# Side-chain replacements in a minibinder against a DUF4325 protein

The binder covers a surface of loops and short stretches of helix on a DUF4325 domain-containing protein from Bacilli. The patch is rich in threonine and also presents hydrophobic side chains, an arginine, a histidine and a glutamate.

Target sequence, possibly one domain of the protein: MQEISVRNAVKSNLATTPRQAMTLARQVQMLSQDKSEITINFAGITTITAVFANRLLEQLHELFGDEVWQYVKLDLASLSSHQRETIELVMTSRGRKLTEDEIGSEVD

Starting binder, 83 residues: MKKEIRKLYKKFLKIMEEGAEIFDDEDLKEQVKEFKEMFEKKLNDEDDEESDEDILEAIRSAFMQFLSYMRRKHPKGFKEFLQ

Co-folded model of the target and the binder:
């Protein structure tokens, strides 16, 4: 299983612009050309915007097709509550639900 | 474009600070801090790879997410806040 760090990919603790999202999506594409499982990890990100999240999901879907969520996962455990909520809203608007593992919630 | 971005930032920041203060909400206050950090890093850093339009989209997105969060957490007060 492969993992890509958002902070390393965008070289910032801010994940806030469409250009950053395109950069990350391209790196995901390079690492998962064979559609092997890959996890996008948000550790070290202190700010995230809906425009970043929306463009990221749009680009991933465009690059990988309808089955993208079978092998691209998000690890959001390090994000704050409001940041995870922002991403959840973007995911829901695009027809994808976050899993418990992606949110990082523990039992109860 | 930088001057217009600064004007929009100041307008949004004023509204965000007022909302965070009125509702005394720690998550809103954290979002204000994040908004300030984003602006300072994007406009004061020497990295010119991001266009003014990308920066503007980020500022608008952060503001709209702040409002959406405030509406969800403080729905009754939110209506009065926007009056």
């Amino acid at each position: 299983m492969q993992e890509i760090s958002v902070r390393n990919a965008v070289k910032s603790n801010l994940a806030t612009t469409p250009r950053q999202a395109m950069t990350l999506a391209r790196q995901v594409q390079m690492l998962s050309q064979d559609k092997s499982e890959i996890t996008i990890n948000f550790a070290g990100i202190t700010t995230i915007t809906a425009v970043f999240a929306n463009r990221l999901l749009e680009q991933l879907h465009e690059l990988f097709g309808d089955e993208v969520w079978q092998y691209v996962k998000l690890d959001l455990a390090s994000l704050s509550s409001h940041q995870r909520e922002t991403i959840e809203l973007v995911m829901t608007s695009r027809g994808r639900k976050l899993t418990e593992d992606e949110i990082g919630s523990e039992v109860d | 474009m930088k001057k217009e971005i600064r004007k929009l930032y100041k307008k949004f920041l004023k509204i965000m600070e007022e909302g965070a203060e009125i509702f005394d909400d720690e998550d809103l206050k954290e979002q204000v801090k994040e908004f300030k950090e984003m602006f300072e890093k994007k406009l004061n850093d020497e990295d010119d790879e991001e266009s003014d339009e990308d920066i503007l989209e980020a500022i608008r997105s952060a503001f709209m997410q702040f409002l959406s969060y405030m509406r969800r957490k403080h729905p009754k007060g939110f209506k009065e806040f926007l009056q």

The binder meets this surface with helix 2, helix 3 and the loop between them. Nothing here is measured: all structures and outcomes come from a model that predicts structure. Each mutant is built from the best design so far and compared with it.

## E34→K and K41→E

In binder helix 2, E34 lies against target T47 and hydrogen-bonds to H82 and Q83. Binder K41 hydrogen-bonds to target N13 and touches L14. Is the mutant with both charges reversed expected to be a stronger binder?

Prediction: No, a far weaker one, and the starting design stays. The model cannot place this mutant reliably, so its contacts are unknown. Lysine cannot accept hydrogen bonds as glutamate does, which may matter, but the replacements are not tested separately.

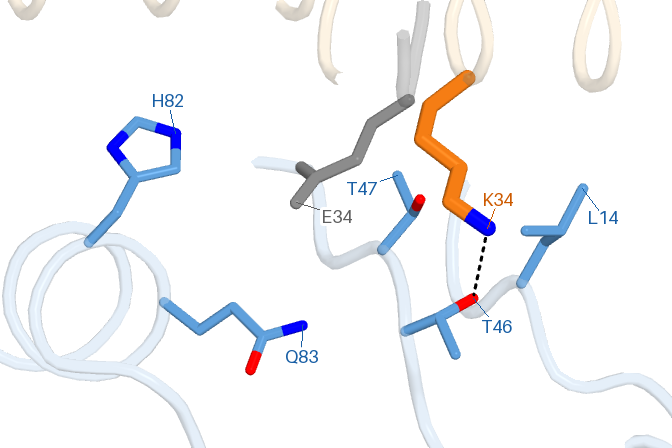
Binder E34→K near target L14, T46, T47, H82 and Q83, with the old side chain gray, the new one orange and target residues blue. Dashes in these pictures mark polar contacts in a single prediction; a bond that most other predictions lack is treated as absent in the text.

## A62→L

A62, in binder helix 3, only grazes target T49. Does leucine make this a better binder in the model?

Prediction: Yes, it does, and L62 is carried forward. It rests against target T47 and T49. Binder M38 takes over a T47 contact from E34, while binder E37 leaves target N13 and L14. In this setting, the larger side chain plausibly helps by covering the threonine methyl groups.

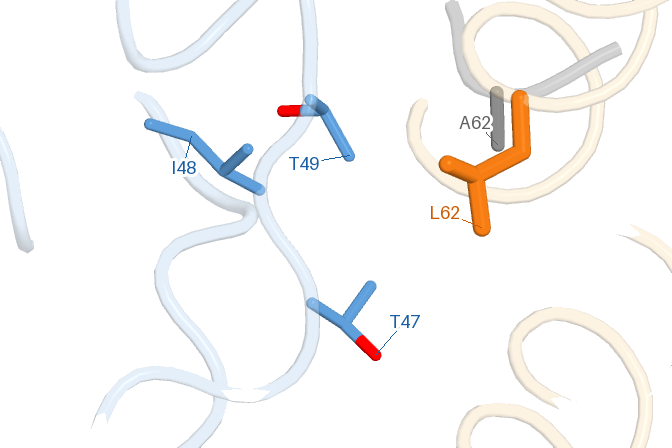
Binder A62→L beside target T47, I48 and T49.

## F39→S and E50→D

F39, in binder helix 2, has no lasting contact with the target, and E50, in the binder loop, now just brushes target T17. What is the computed verdict on this pair?

Prediction: Beneficial, and both are kept. S39 stays off the target, but D50 sits against target T17, hydrogen-bonds to it and forms a salt bridge with R19. Binder M38, E49 and D54 gain contact with target T16, R19 and T17, respectively, while binder K41, K42 and Q65 lose hydrogen bonds. The shorter acid probably positions its carboxylate better, although S39 may contribute.

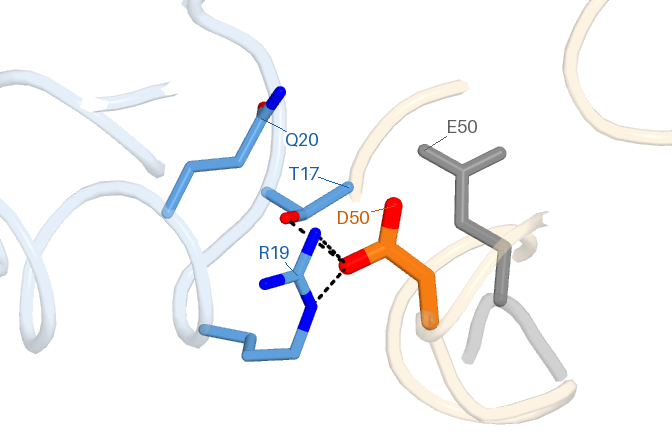
Binder E50→D with target T17, R19 and Q20.

## I22→T and K41→E

I22, in binder helix 1, is off the interface, while K41 in helix 2 leans on target L14. Is the binder expected to bind better with these replacements?

Prediction: No, about the same, and neither is kept. T22 makes no stable contact, and E41 still touches target L14, suggesting that the side chain's carbon stem serves with either charge. This casts suspicion on E34→K in the earlier double reversal, though the background differs.

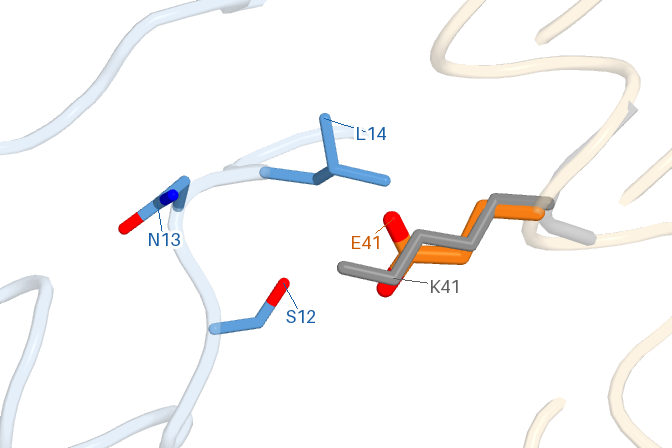
Binder K41→E near target S12, N13 and L14.

## K73→R

K73, in binder helix 3, forms a salt bridge with target E85. Is arginine predicted to strengthen or weaken binding?

Prediction: Neither; predicted binding stays about the same, and K73 remains. R73 keeps the positive charge but has no steady partner on the target, so this salt bridge appears dispensable.

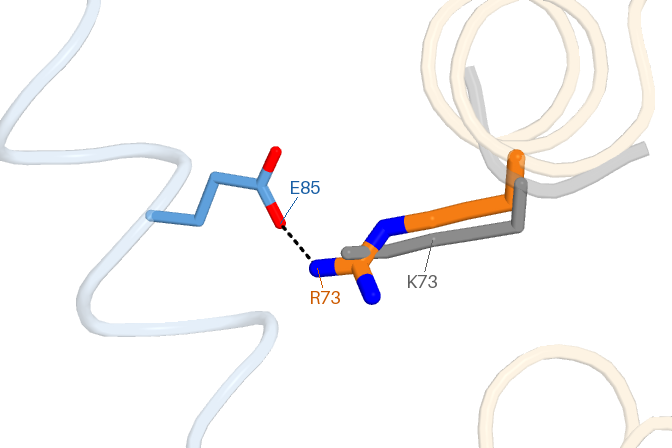
Binder K73→R with target E85.

## E34→Q and S61→T

Binder E34 hydrogen-bonds to target H82 and Q83. S61, in binder helix 3, hydrogen-bonds to the backbone of target A50 and V51 and touches V51. Is this mutant modelled as a stronger binder?

Prediction: No, it is far weaker and is dropped. Q34 keeps the bond to target H82, loses Q83, and instead touches T47 and bonds to the T46 backbone. T61 contacts target A50 and V51 without the backbone hydrogen bonds. Threonine's extra methyl may displace its hydroxyl, and the binder may miss the charge of E34; either or both could explain the loss.

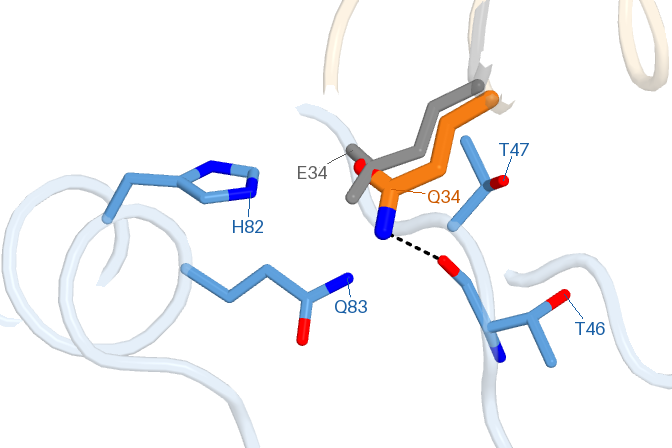
Binder E34→Q among target T46, T47, H82 and Q83.

## Q31→R and K41→V

In binder helix 2, Q31 lies against target H82, and K41 against target L14. Do arginine and valine make this a better binder in the model?

Prediction: No, a worse one, so neither is kept. Both new residues retain those partners. Elsewhere, binder E57 leaves target V51, binder Y69 leaves target H82, and binder K73 loses its salt bridge. The bulky arginine may disturb the area around H82, but valine, a poor helix former, could also be responsible.

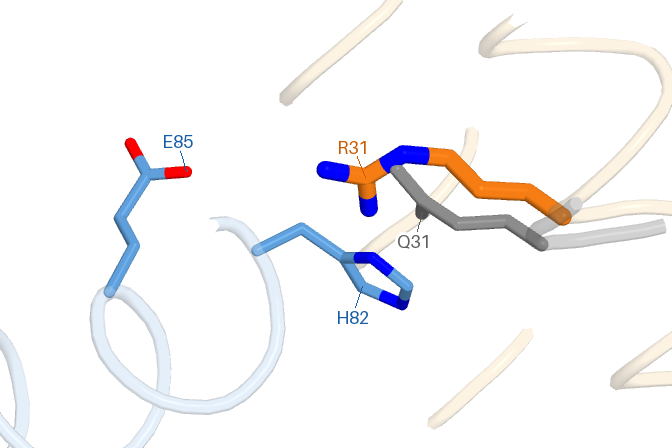
Binder Q31→R near target H82 and E85.

## E21→K and E57→A

E21, in binder helix 1, has no stable target contact, and E57, in helix 3, touches target V51. What is the computed verdict on these replacements?

Prediction: Beneficial, and both enter the best design so far. K21 stays off the interface, while A57 meets target P18. Binder D54 now lies against target R19 and hydrogen-bonds to its backbone. A small, helix-friendly alanine may let this part of helix 3 settle closer, though an indirect effect of K21 cannot be excluded.

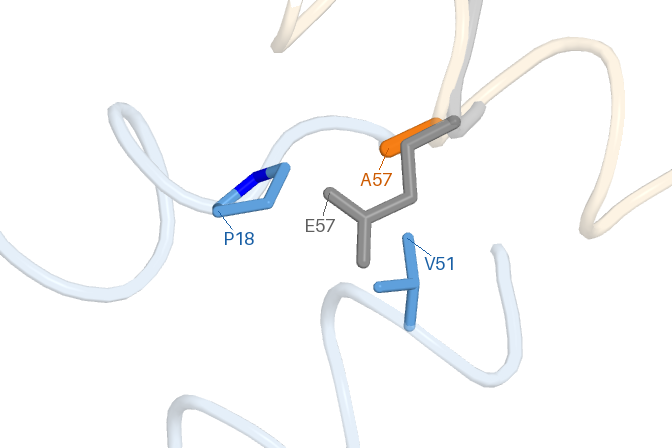
Binder E57→A with target P18 and V51.

## D48→K and D50→E

In the binder loop, D48 skims target R19, while D50 hydrogen-bonds to target T17 and pairs with the charge of R19. Is the binder expected to bind better with these replacements?

Prediction: No, far worse, and the mutant is discarded. No reliable bound arrangement emerges, so there are no contacts to interpret. Lysine might repel target R19, and the longer glutamate might fit poorly beside T17.

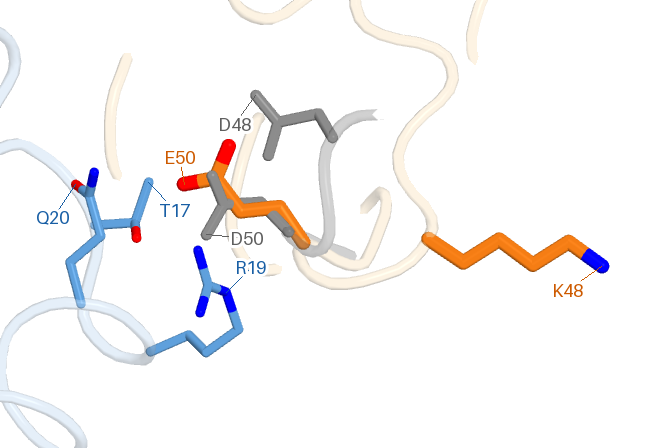
Binder D48→K and D50→E, overlaid on the earlier design's pose, with target T17, R19 and Q20.

## F12→K

F12 sits in binder helix 1 and makes no lasting contact with the target. Is lysine predicted to strengthen or weaken binding?

Prediction: Neither; predicted binding is about the same, and F12 stays. K12 does not engage the target either, which probably explains why such a large chemical change is tolerated.

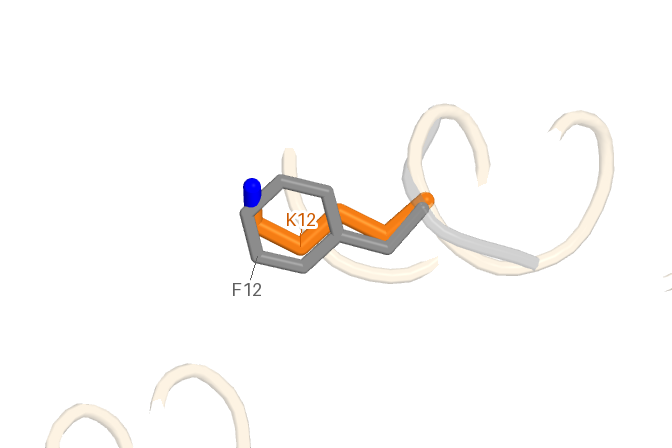
Binder F12→K, with no target residue close enough to draw.

## D50→E and A57→E

Binder D50 engages target T17 and R19, and binder A57 touches target P18. Is the mutant with both original glutamates restored expected to be a stronger binder?

Prediction: No, it is weaker and is set aside. E50 touches target T17 but lacks the hydrogen bond and salt bridge, and E57 returns to target V51. Binder E49 and D54 lose packing along target T17 to R19, while binder K42 and S61 gain contacts elsewhere. The longer acids seem to loosen the fit around R19, with the share of each unknown.

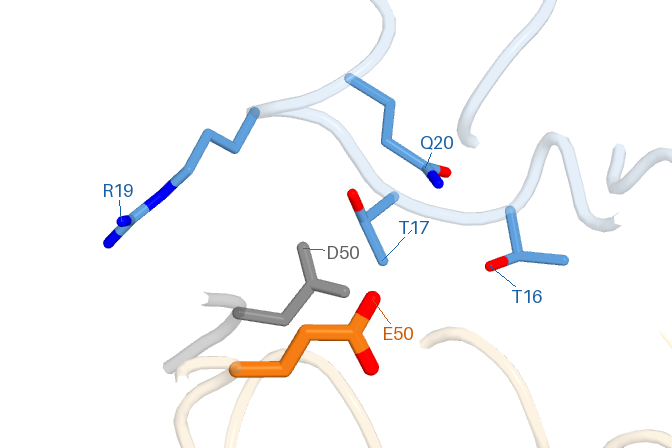
Binder D50→E near target T16, T17, R19 and Q20.

## Y69→R

Y69, in binder helix 3, rests against target H82. Does arginine make this a better binder in the model?

Prediction: No, a worse one, and Y69 stays. R69 still touches target H82 and adds a salt bridge with E85, so the contacts alone do not explain the decline. An aromatic ring may suit the histidine better than a flexible, charged chain does.

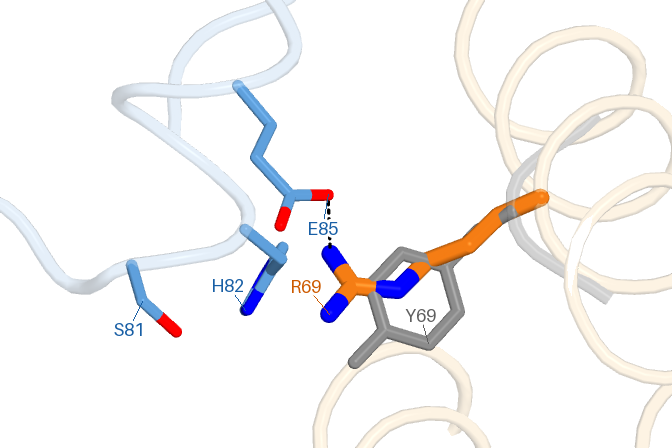
Binder Y69→R with target S81, H82 and E85.

## D50→H

From the binder loop, D50 makes its hydrogen bond to target T17 and its salt bridge to R19. What is the computed verdict on histidine here?

Prediction: Strongly detrimental, so D50 is retained. H50 touches target T17 but makes neither polar interaction. Binder E49 also loses its hold on target R19, and binder M38 leaves target T16, although binder K42 gains a hydrogen bond there. This single replacement isolates position 50 and suggests that a compact negative group anchors the loop.

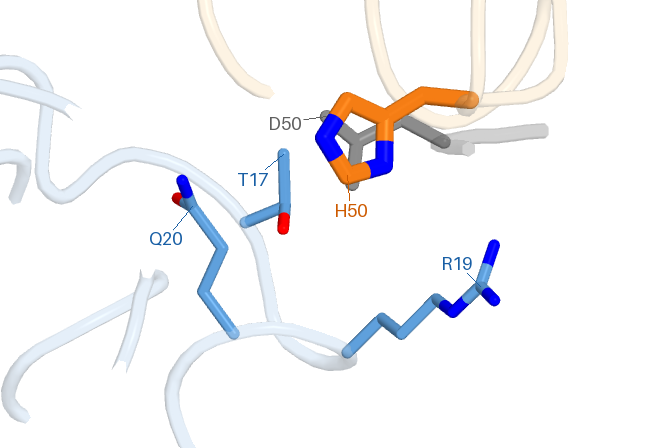
Binder D50→H beside target T17, R19 and Q20.

## Q31→M

Q31, in binder helix 2, contacts target H82. Is the binder expected to bind better with methionine?

Prediction: No, about the same, and Q31 remains. M31 also touches target H82, so a polar tip seems unnecessary. Binder Q65 gains a hydrogen bond to the target I48 backbone, and binder K42 approaches the like charge of target R19. Binder D54 and A57 lose packing against target R19 and P18, respectively. These shifts may be minor or may cancel.

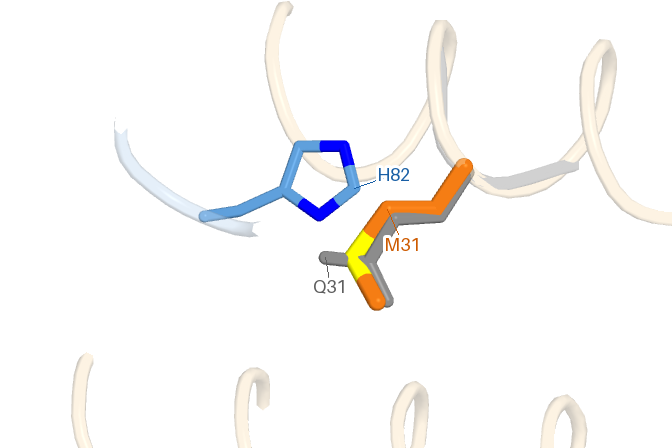
Binder Q31→M with target H82.

## M38→H and D54→N

M38, in binder helix 2, covers target L14 and T16. D54, in helix 3, lies along target T17, P18 and R19 and hydrogen-bonds to the R19 backbone. Is this mutant predicted to strengthen or weaken binding?

Prediction: It is predicted to weaken binding greatly and is dropped. H38 touches and hydrogen-bonds to target T16 but leaves L14. N54 keeps target T17 and P18 but loses R19, and binder A57 leaves P18. Lost hydrophobic cover and a lost carboxylate are both plausible causes.

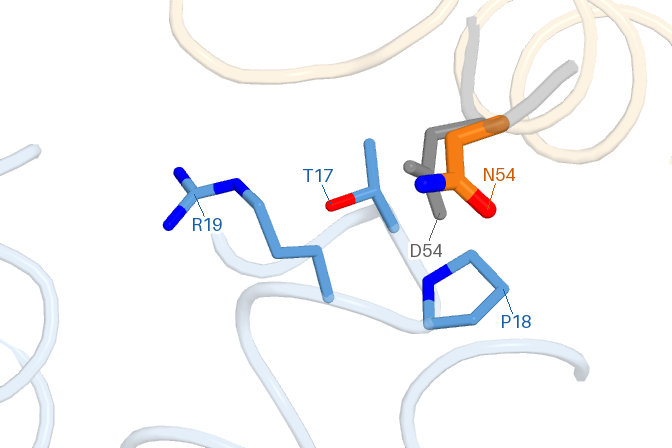
Binder D54→N near target T17, P18 and R19.

## L62→A

L62, in binder helix 3, rests against target T47 and T49. Is the mutant with alanine restored modelled as a stronger binder?

Prediction: No, it binds about as well in the model, and L62 is kept. A62 only grazes target T49, while binder A58 gains contact with target T17. Leucine's earlier advantage apparently depends on context, perhaps mattering less once the binder loop is well anchored.

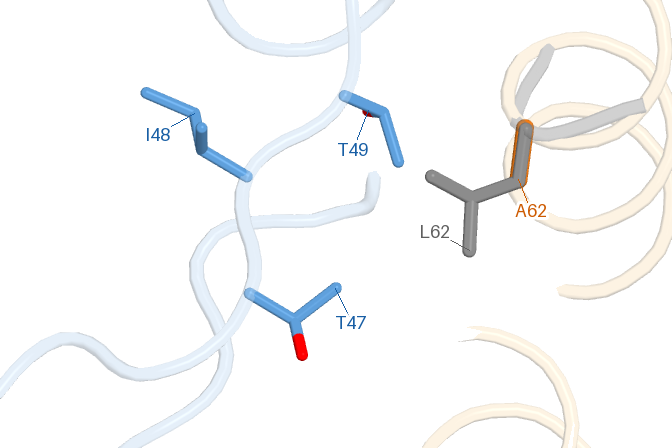
Binder L62→A beside target T47, I48 and T49.

## The resulting design

The best design overall carries E21→K, F39→S, E50→D, E57→A and A62→L. It is predicted to bind far better than the starting design, and its interface is modelled with confidence.

Its sequence: MKKEIRKLYKKFLKIMEEGAKIFDDEDLKEQVKEFKEMSEKKLNDEDDEDSDEDILAAIRSLFMQFLSYMRRKHPKGFKEFLQ

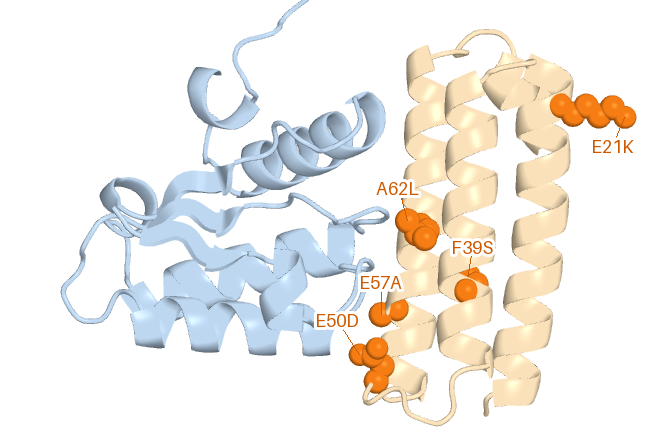
The whole final complex, with the target pale blue, the binder pale orange and side chains that differ from the start as orange spheres.

## What this target wants from a binder

The predictions most clearly favor short acids facing target T17 to R19. Aspartate at binder position 50 has the strongest support: histidine alone is very costly, and both mutants that restore glutamate fare worse. Binder E49 and D54 share this site, with the small A57 beside target P18.

The favored designs also keep binder E34 facing target H82 and Q83, a small hydroxyl at binder S61 for the backbone of target A50 and V51, and hydrophobic binder M38 over target L14 and T16. Evidence for these, as for D54 and A57, comes only from paired replacements. Single replacements favor tyrosine over arginine at binder position 69, and leucine at 62 in the starting background only.

Binder positions 12, 22, 31, 41 and 73 each tolerate a replacement without predicted gain. The predictions argue against removing or lengthening the acids near target R19 and, less certainly, against positive residues at binder positions 31, 34 and 48. An extra salt bridge to target E85 does not by itself improve predicted binding.